Tuning a nanobody against a Leptospira nucleotidyltransferase domain protein

The target is a nucleotidyltransferase domain protein from Leptospira, with this sequence: MFPLSKNQILTQLKDDKAILSHFGVAQIGLFGSFVRDESNENSDIDILVEFLPEQKTFRNYMDLKIYLEDSFHRKIDLVIKDSLKVRIKDQILSEAVYAA

The site is mostly helical, mixing hydrophobic, polar and acidic side chains, with a few loop residues alongside. The binder is a 116-residue nanobody that starts as: EVQLQASGGGLVQAGGSLRLSCAASRSLSSLLAMGWYRQAPGKQRELVASITLRGLAVYPDSVKGRFAISRDNAENTVYLQMNSLKPEDTAVYYCNTRDFSLRNFWGQGTQVTVSS

The two are predicted to dock like this:
């Protein structure tokens, strides 16, 4: 079983840009253990998302989360950029790697 | 290794319907997602429909409301029902899947031609 990598995740998010736009995604990136090279086979994938104006809805958030979980067969910690507390926000943004 | 066999293309008049099939060589439960893409001459390959393990279907605006993707786990087959076809839908249609290692597998294309 090949482990899931940072580059595989980012490549898939890039390739799925049209699909992500369906959910109202403006920007999407990876942070946490996968970016820090601390992930293992059981690690959750930490995803940072920014939605287009008027597209930050419960439906879009939940459908995006389901899509990503199914795409990677992993639990997704889906975090909305604007919902982050100020102190934590700076730390997450400093390490986040965005899909082009 | 996953092999995909696409079929069901053909010539149809505008306003008509076609149903494409994509048979997989492995159980659909062992694959992450199935999708349909199309490529017209001189254009890049573009997403037409995707369906996830849990049955979430996703479509671009250009086909939303006209195309429907579905899966049949018992037949290891994914379908694309295409209604209200337009000349702009003319393309070679490819099915695609990903395994749990995120490797992409593509089927042979099937030609869809929509005459005006």
């Amino acid at each position: 079983m090949f482990p899931l990598s940072k580059n595989q995740i980012l490549t898939q998010l890039k390739d799925d840009k049209a699909i992500l736009s369906h959910f109202g995604v403006a920007q999407i990136g990876l942070f946490g253990s996968f970016v820090r090279d601390e992930s293992n086979e059981n690690s959750d994938i930490d995803i940072l998302v920014e939605f287009l104006p008027e597209q930050k809805t419960f439906r879009n958030y939940m459908d995006l989360k389901i899509y990503l979980e199914d795409s990677f067969h992993r639990k997704i910690d889906l975090v909305i950029k604007d919902s982050l507390k100020v102190r934590i926000k700076d730390q997450i943004l400093s390490e986040a790697v965005y899909a082009a | 290794e996953v092999q995909l066999q696409a079929s069901g293309g053909g010539l149809v008049q505008a306003g008509g319907s076609l149903r494409l099939s994509c048979a997989a060589s492995r159980s659909l439960s062992s694959l992450l997602a199935m999708g349909w893409y199309r490529q017209a001459p001189g254009k890049q390959r573009e997403l037409v429909a995707s369906i996830t393990l849990r049955g979430l279907a996703v479509y671009p605006d250009s086909v939303k409301g006209r195309f429907a993707i579905s899966r049949d786990n018992a037949e290891n087959t994914v379908y694309l029902q295409m209604n209200s076809l337009k000349p702009e839908d003319t393309a070679v249609y490819y099915c695609n899947t990903r395994d749990f290692s995120l490797r992409n597998f593509w089927g042979q294309g099937t030609q869809v031609t929509v005459s005006s």

All structures and changes in binding described here are computed predictions, not experimental observations. Numbering runs sequentially along each chain, without an antibody scheme. Each candidate carries swaps in the binder's CDR loops and is compared with the template, the best design so far.

Problem: The starting design has no reliable placement on the target, so L31 in CDR1 has no assignable partner. What does L31F do?

Solution: The candidate ranks lower and is dropped. It also lacks a reliable placement, so contacts cannot explain the decline.

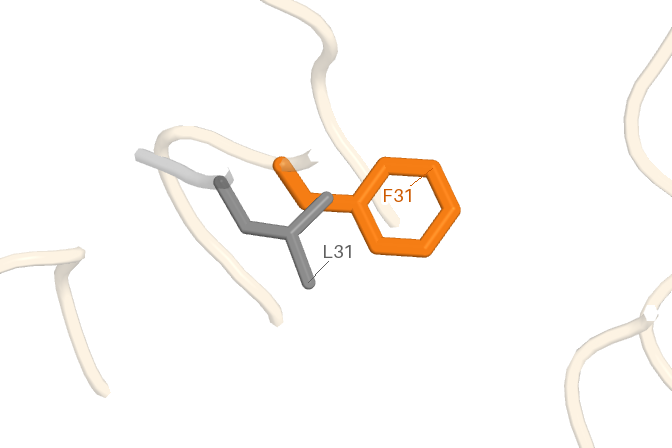
L31F is shown with the old side chain gray and the new one orange; target residues, blue in the close-ups, are too distant to draw here. Dashes in these pictures mark polar contacts in a single prediction; the text goes by what most predictions agree on, which may be fewer bonds.

Problem: A33 in CDR1 and S50 in CDR2 likewise have no known partners. What comes of A33T with S50V?

Solution: Predicted affinity increases, and this becomes the template. The binder now has a defined placement, with V50 against target I19 and T33 grazing target S71. Added hydrophobic contact may help, though neither swap is tested alone.

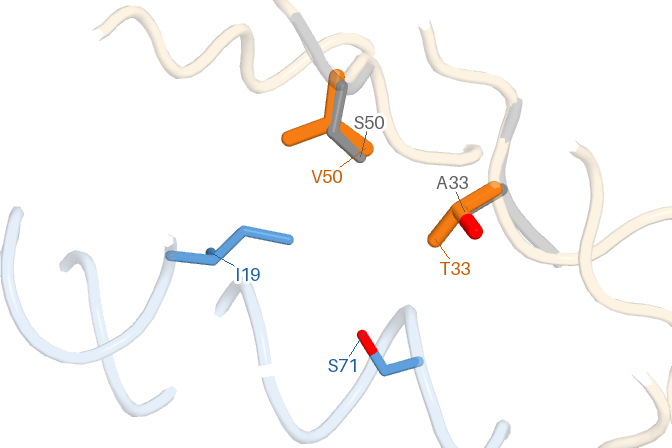
A33T and S50V appear with target I19 and S71.

Problem: R54 in CDR2 forms salt bridges with target E69 and D70, also resting against D70 and making a backbone hydrogen bond to it. How does R54I fare?

Solution: The swap is predicted to be damaging, and the placement becomes uncertain again. A purely hydrophobic side chain probably suits this acidic patch poorly.

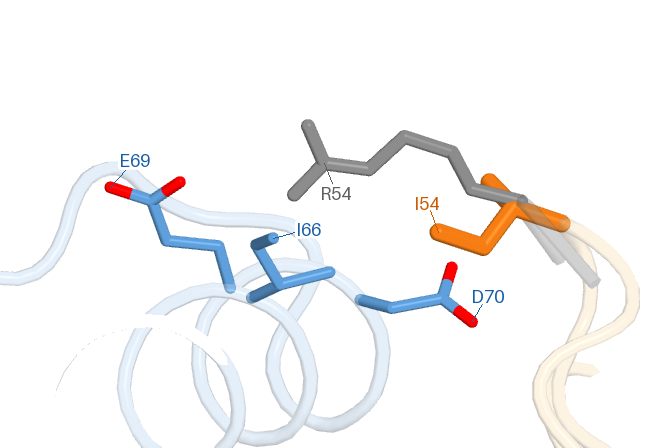
R54I is drawn beside target I66, E69 and D70.

Problem: Take the same arginine, paired with target E69 and D70. What about R54N?

Solution: This is predicted to be tolerated, with no gain, so the template keeps arginine. N54 lies against target D70 and hydrogen-bonds to it, suggesting that a polar partner suffices without a positive charge.

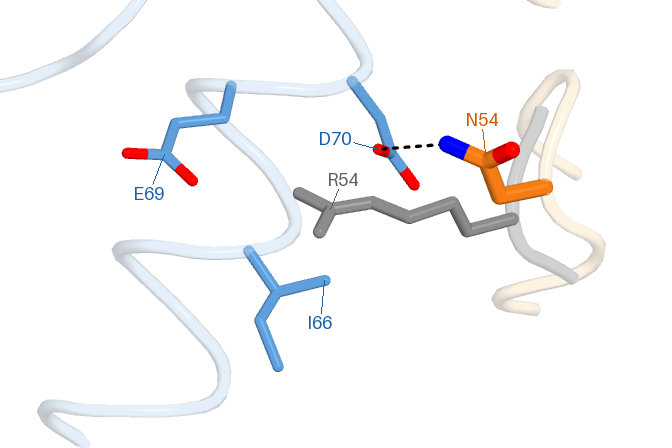
R54N is drawn beside target I66, E69 and D70.

Problem: L56 in CDR2 rests on target I66 and Y67. What happens with L56F?

Solution: The swap is expected to enhance affinity and is carried forward. F56 keeps those partners and also reaches target F23 and D63, so its larger ring probably fills this largely hydrophobic patch better. Elsewhere, binder T33 settles against target S71, while binder R54 loses its bridge to target E69.

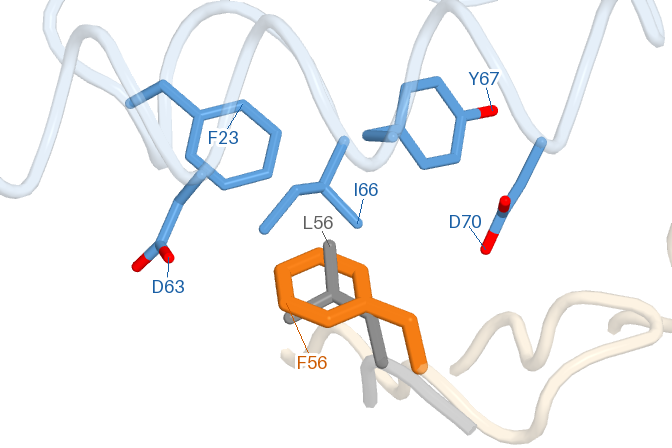
L56F sits among target F23, D63, I66, Y67 and D70.

Problem: In CDR2, T52 contacts target Y67 and hydrogen-bonds to D70, while Y59 makes a backbone hydrogen bond to target H22. In CDR3, L102 nestles against target L4, Q8, Q12 and F72. What follows from T52I, Y59L and L102G?

Solution: The candidate ranks far lower and has no dependable placement. Losing the threonine hydroxyl or the leucine side chain could each be costly, but their effects cannot be separated.

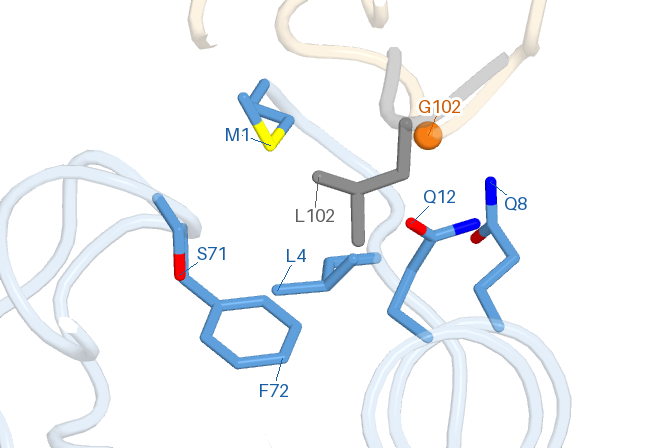
L102G is laid onto the earlier design's pose, near target L4, Q8, Q12 and F72.

Problem: R98 in CDR3 leans on target Q12, hydrogen-bonds to it and forms a salt bridge with target D16. What does R98V change?

Solution: Predicted affinity is about the same, and the template stands. V98 retains only the packing against target Q12, so the arginine's polar bonds may bring little net benefit.

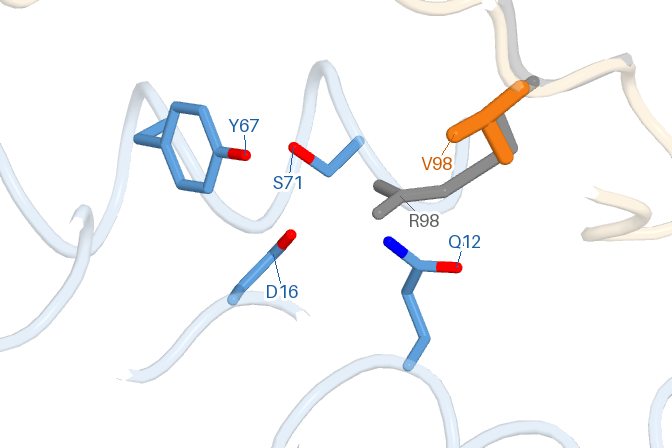
R98V appears with target Q12, D16, Y67 and S71.

Problem: R54 pairs with target D70, V58 in CDR2 covers target I19, H22 and F23, and S101 in CDR3 makes a backbone hydrogen bond to target Q8. How do R54K, V58P and S101T fare together?

Solution: Predicted affinity decreases sharply. K54 and T101 preserve the polar bonds, and P58 trades target H22 for Y67, but binder T33, T52 and framework L47 all lose packing. Proline may distort the backbone, although it is not tested alone.

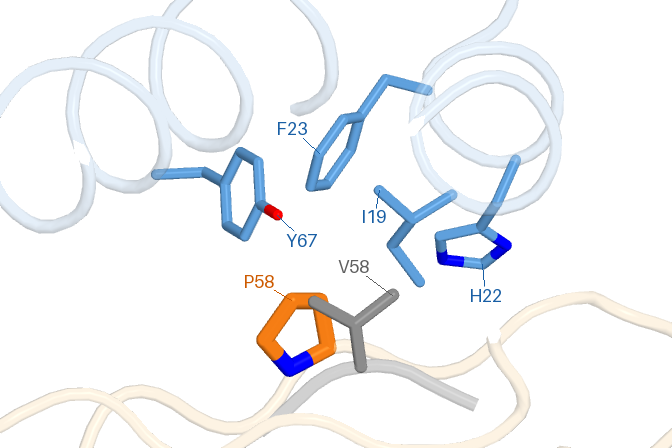
V58P is shown against target I19, H22, F23 and Y67.

Problem: Y59 and S101 make backbone hydrogen bonds to target H22 and Q8 respectively, while R98 engages target Q12 and D16. What of Y59D, R98Q and S101N?

Solution: The set is predicted to be severely damaging. D59 keeps its bond, Q98 loses the salt bridge, and N101 only brushes target Q8. Binder T33 and N104 also lose contacts. Since valine at 98 was tolerated, the missing bridge alone seems an unlikely cause.

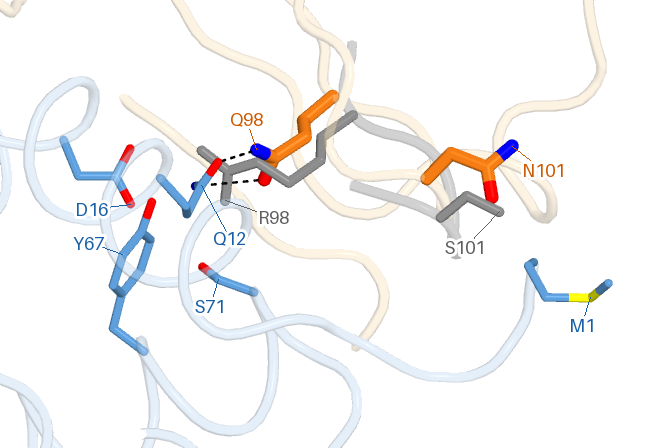
R98Q and S101N appear with target M1, Q12, D16, Y67 and S71.

Problem: Y59 meets the target through that backbone hydrogen bond to H22. What does Y59I do by itself?

Solution: It ranks higher and joins the template. I59 merely grazes target H22, while binder R98 gains a hydrogen bond to target S71. The local contacts do not explain the improvement.

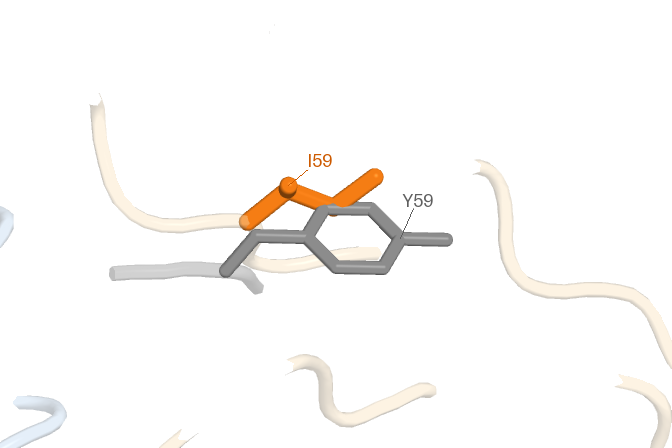
Y59I is shown with no target residue near enough to draw.

Problem: L31 in CDR1 and A57 in CDR2 have no consistent target partners, and S101 now only skims target F2 and Q8. What results from L31F, A57L and S101Y?

Solution: The combination is predicted to be advantageous, and all three swaps are kept. Y101 lies against target F2 and makes a backbone hydrogen bond to Q8, while F31 and L57 make no lasting contact. Binder L32 and V58 gain packing on target S71 and Y67 respectively. The new aromatic contact is a plausible cause, but no candidate isolates it.

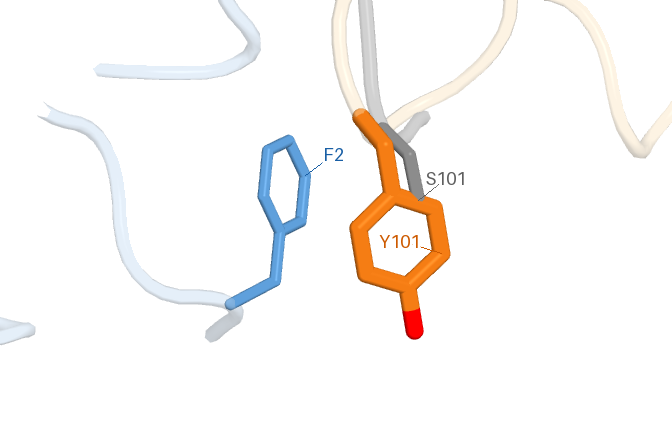
S101Y is drawn beside target F2.

Problem: T33 in CDR1 rests against target S71. How does T33I compare?

Solution: The ranking is essentially unchanged, so threonine stays. I33 adds target Y67, but binder L32 loses target S71 and F72, and binder V58 loses target Y67. The gain and losses may cancel.

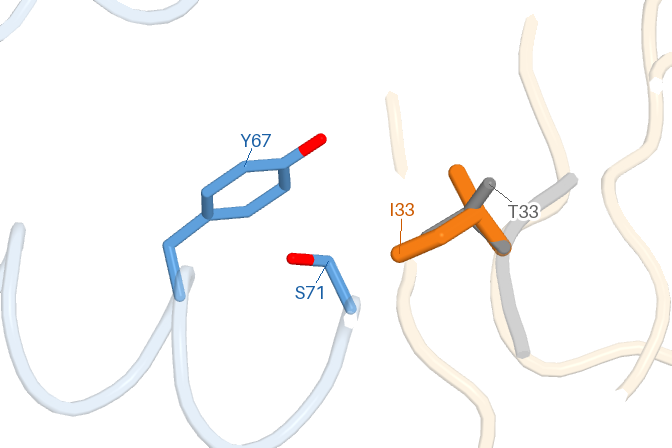
T33I appears with target Y67 and S71.

Problem: L32 in CDR1 touches target S71, F72 and H73, and L102 touches target L4, Q8 and F72. What do L32I and L102V do?

Solution: They are expected to reduce affinity greatly. I32 only brushes target Q12 and S71, and V102 contacts just Q12. Side chains that branch close to the backbone may lack the reach to meet target F72.

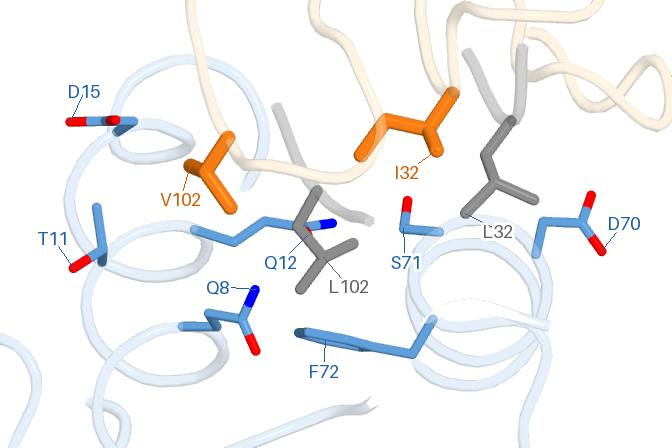
L32I and L102V are shown near target Q8, Q12, S71 and F72.

Problem: Both of those leucines flank target F72, while I59 grazes target H22. What about L32F, I59D and L102I?

Solution: This candidate ranks far lower. F32 exchanges target F72 for F2, I102 exchanges target Q8 for Q12, and binder F100 loses target H73. D59 still grazes target H22. Altered packing or the new charge could be responsible; aspartate at 59 also featured in an earlier steep decline.

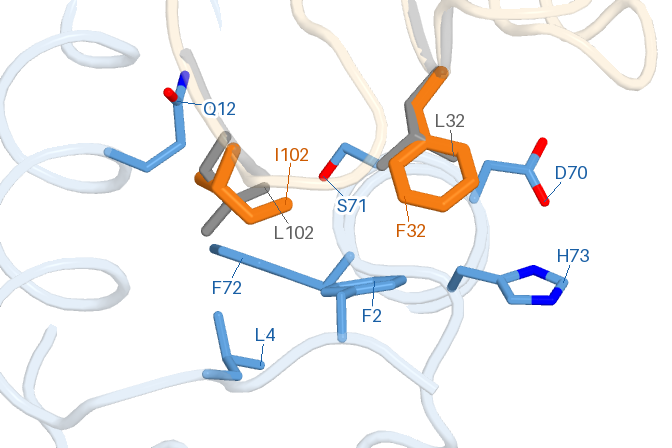
L32F and L102I are shown near target F2, L4, Q12, S71, F72 and H73.

Problem: F56 covers target F23, D63, I66 and Y67. In CDR3, F100 contacts target F2 and H73, and Y101 contacts target F2 and Q8. What follows from F56L, F100L and Y101S?

Solution: Predicted affinity decreases. L56 keeps only target I66 and Y67, L100 has no stable partner, and S101 makes only glancing contact. The rings probably cover surface that smaller side chains cannot, consistent with the earlier L56F result.

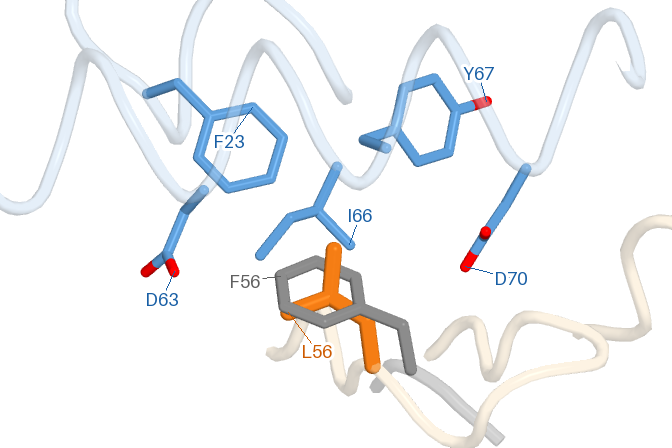
F56L sits among target F23, D63, I66, Y67 and D70.

Problem: R54 forms its salt bridge with target D70, and F56 spans target F23, D63, I66 and Y67. How do R54H and F56Y fare?

Solution: The pair is predicted to be damaging. H54 hydrogen-bonds to target D70, and Y56 hydrogen-bonds to target D63 but loses F23. Because neutral asparagine was tolerated at 54, suspicion falls on the added hydroxyl, though histidine is not cleared.

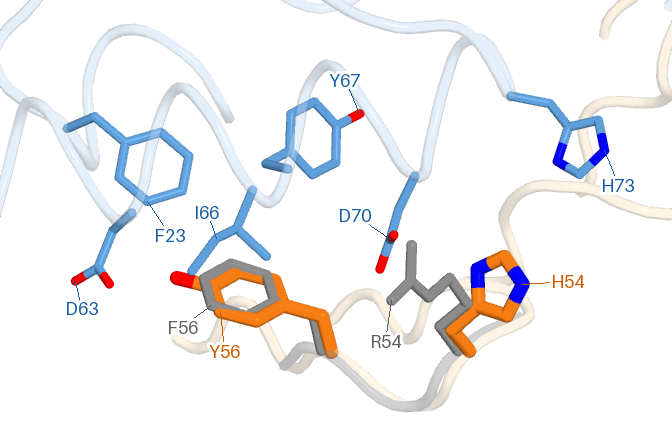
R54H and F56Y appear with target F23, D63, I66, Y67 and D70.

Problem: R54 pairs with target D70, F100 lies on target F2 and H73, and L102 meets target L4, Q8 and F72. What comes of R54H, F100E and L102N?

Solution: Predicted affinity decreases steeply. H54 again bonds to target D70, E100 finds no steady partner, and N102 leaves target L4 and F72 for Q12 and the Q8 backbone. New polar bonds apparently fail to repay the lost hydrophobic packing.

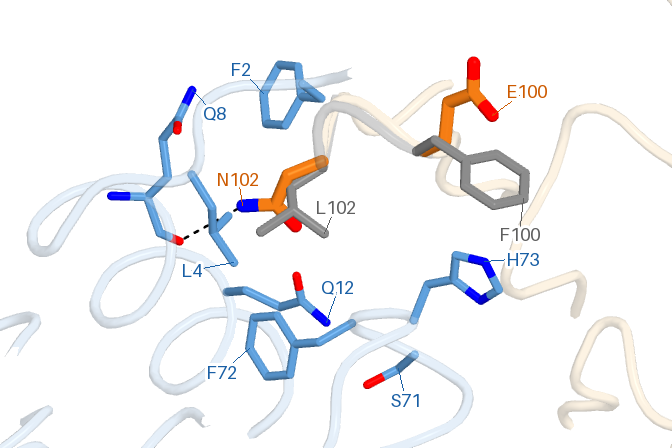
F100E and L102N are drawn with target F2, L4, Q8, Q12, F72 and H73.

Problem: R98 now hydrogen-bonds to target Q12 and Y67 and bridges to target D16. What does R98Y do?

Solution: It is predicted to be tolerated, ranking about level, and arginine remains. Y98 rests on target Q12 and hydrogen-bonds to D15. As with valine, packing against Q12 survives, which may be enough here.

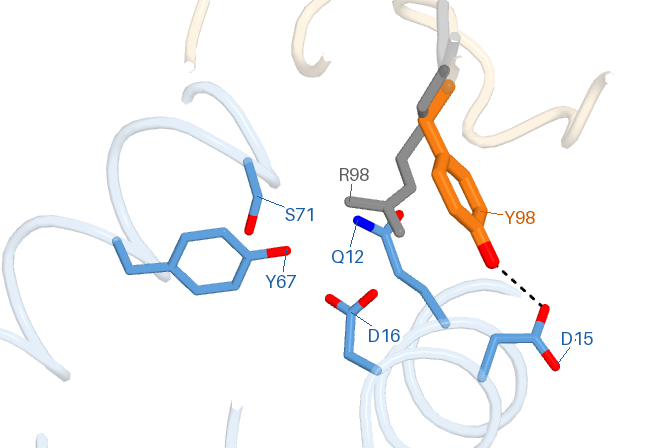
R98Y appears with target Q12, D15, D16, Y67 and S71.

Problem: F56 occupies the patch around target F23 and Y67, Y101 meets target F2 and Q8, and L102 meets target L4, Q8 and F72. What results from F56E, Y101F and L102F?

Solution: The candidate ranks far lower. E56 touches only target I66, F101 loses the bond to target Q8, and F102 contacts target F72 while binder L32 loses it. A negative charge on a hydrophobic patch beside target D63 is a likely liability, though the other swaps may contribute.

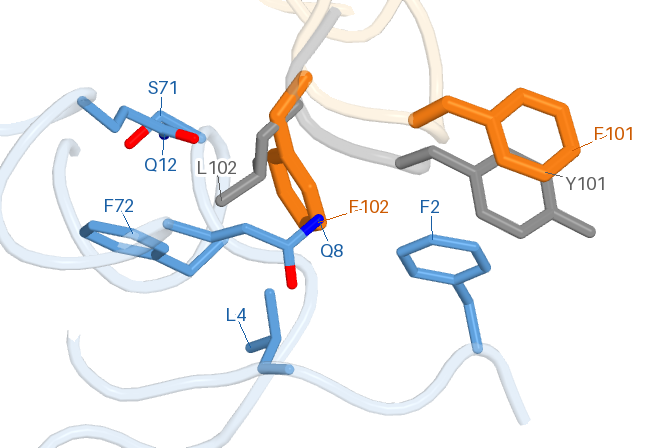
Y101F and L102F are shown near target F2, L4, Q8, Q12 and F72.

The best design overall carries L31F, A33T, S50V, L56F, A57L, Y59I and S101Y. It ranks far higher than the start and has a confidently modelled interface. Its sequence is: EVQLQASGGGLVQAGGSLRLSCAASRSLSSFLTMGWYRQAPGKQRELVAVITLRGFLVIPDSVKGRFAISRDNAENTVYLQMNSLKPEDTAVYYCNTRDFYLRNFWGQGTQVTVSS

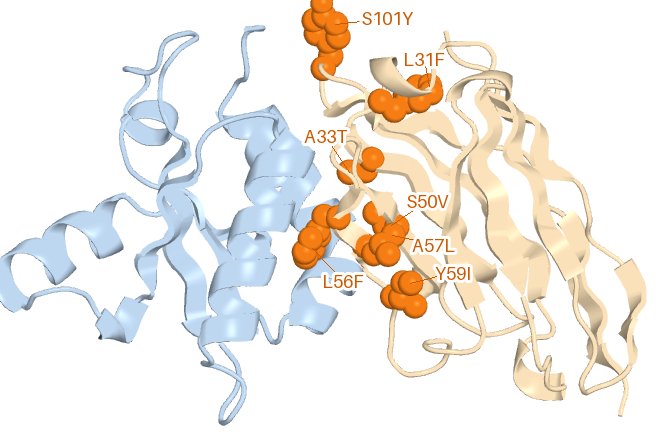
The final complex shows the target in pale blue and the binder in pale orange, with side chains that differ from the start as orange spheres.

What, then, does this target want? The predictions favor well-fitted hydrophobic side chains in two areas. In CDR2, phenylalanine at 56 has the clearest support, reaching target F23, I66 and Y67, while valine at 58 covers target I19 and H22. Around target F2, L4, F72 and H73, they favor leucines at binder positions 32 and 102 and aromatic rings at 100 and 101, although that evidence comes from combined swaps.

Target D70 appears to want polar partners, supplied by binder T52 and by arginine or asparagine at 54. Binder position 98, beside target Q12, accepts varied chemistry. The predictions also favor binder T33 with V50, and isoleucine at 59 despite its scant contact.

They disfavor isoleucine at binder position 54. With less certainty about each individual swap, they also argue against proline at 58, aspartate at 59, a hydroxyl or negative charge at 56, and shrinking, reshaping or adding polarity to the side chains that meet target F2 and F72.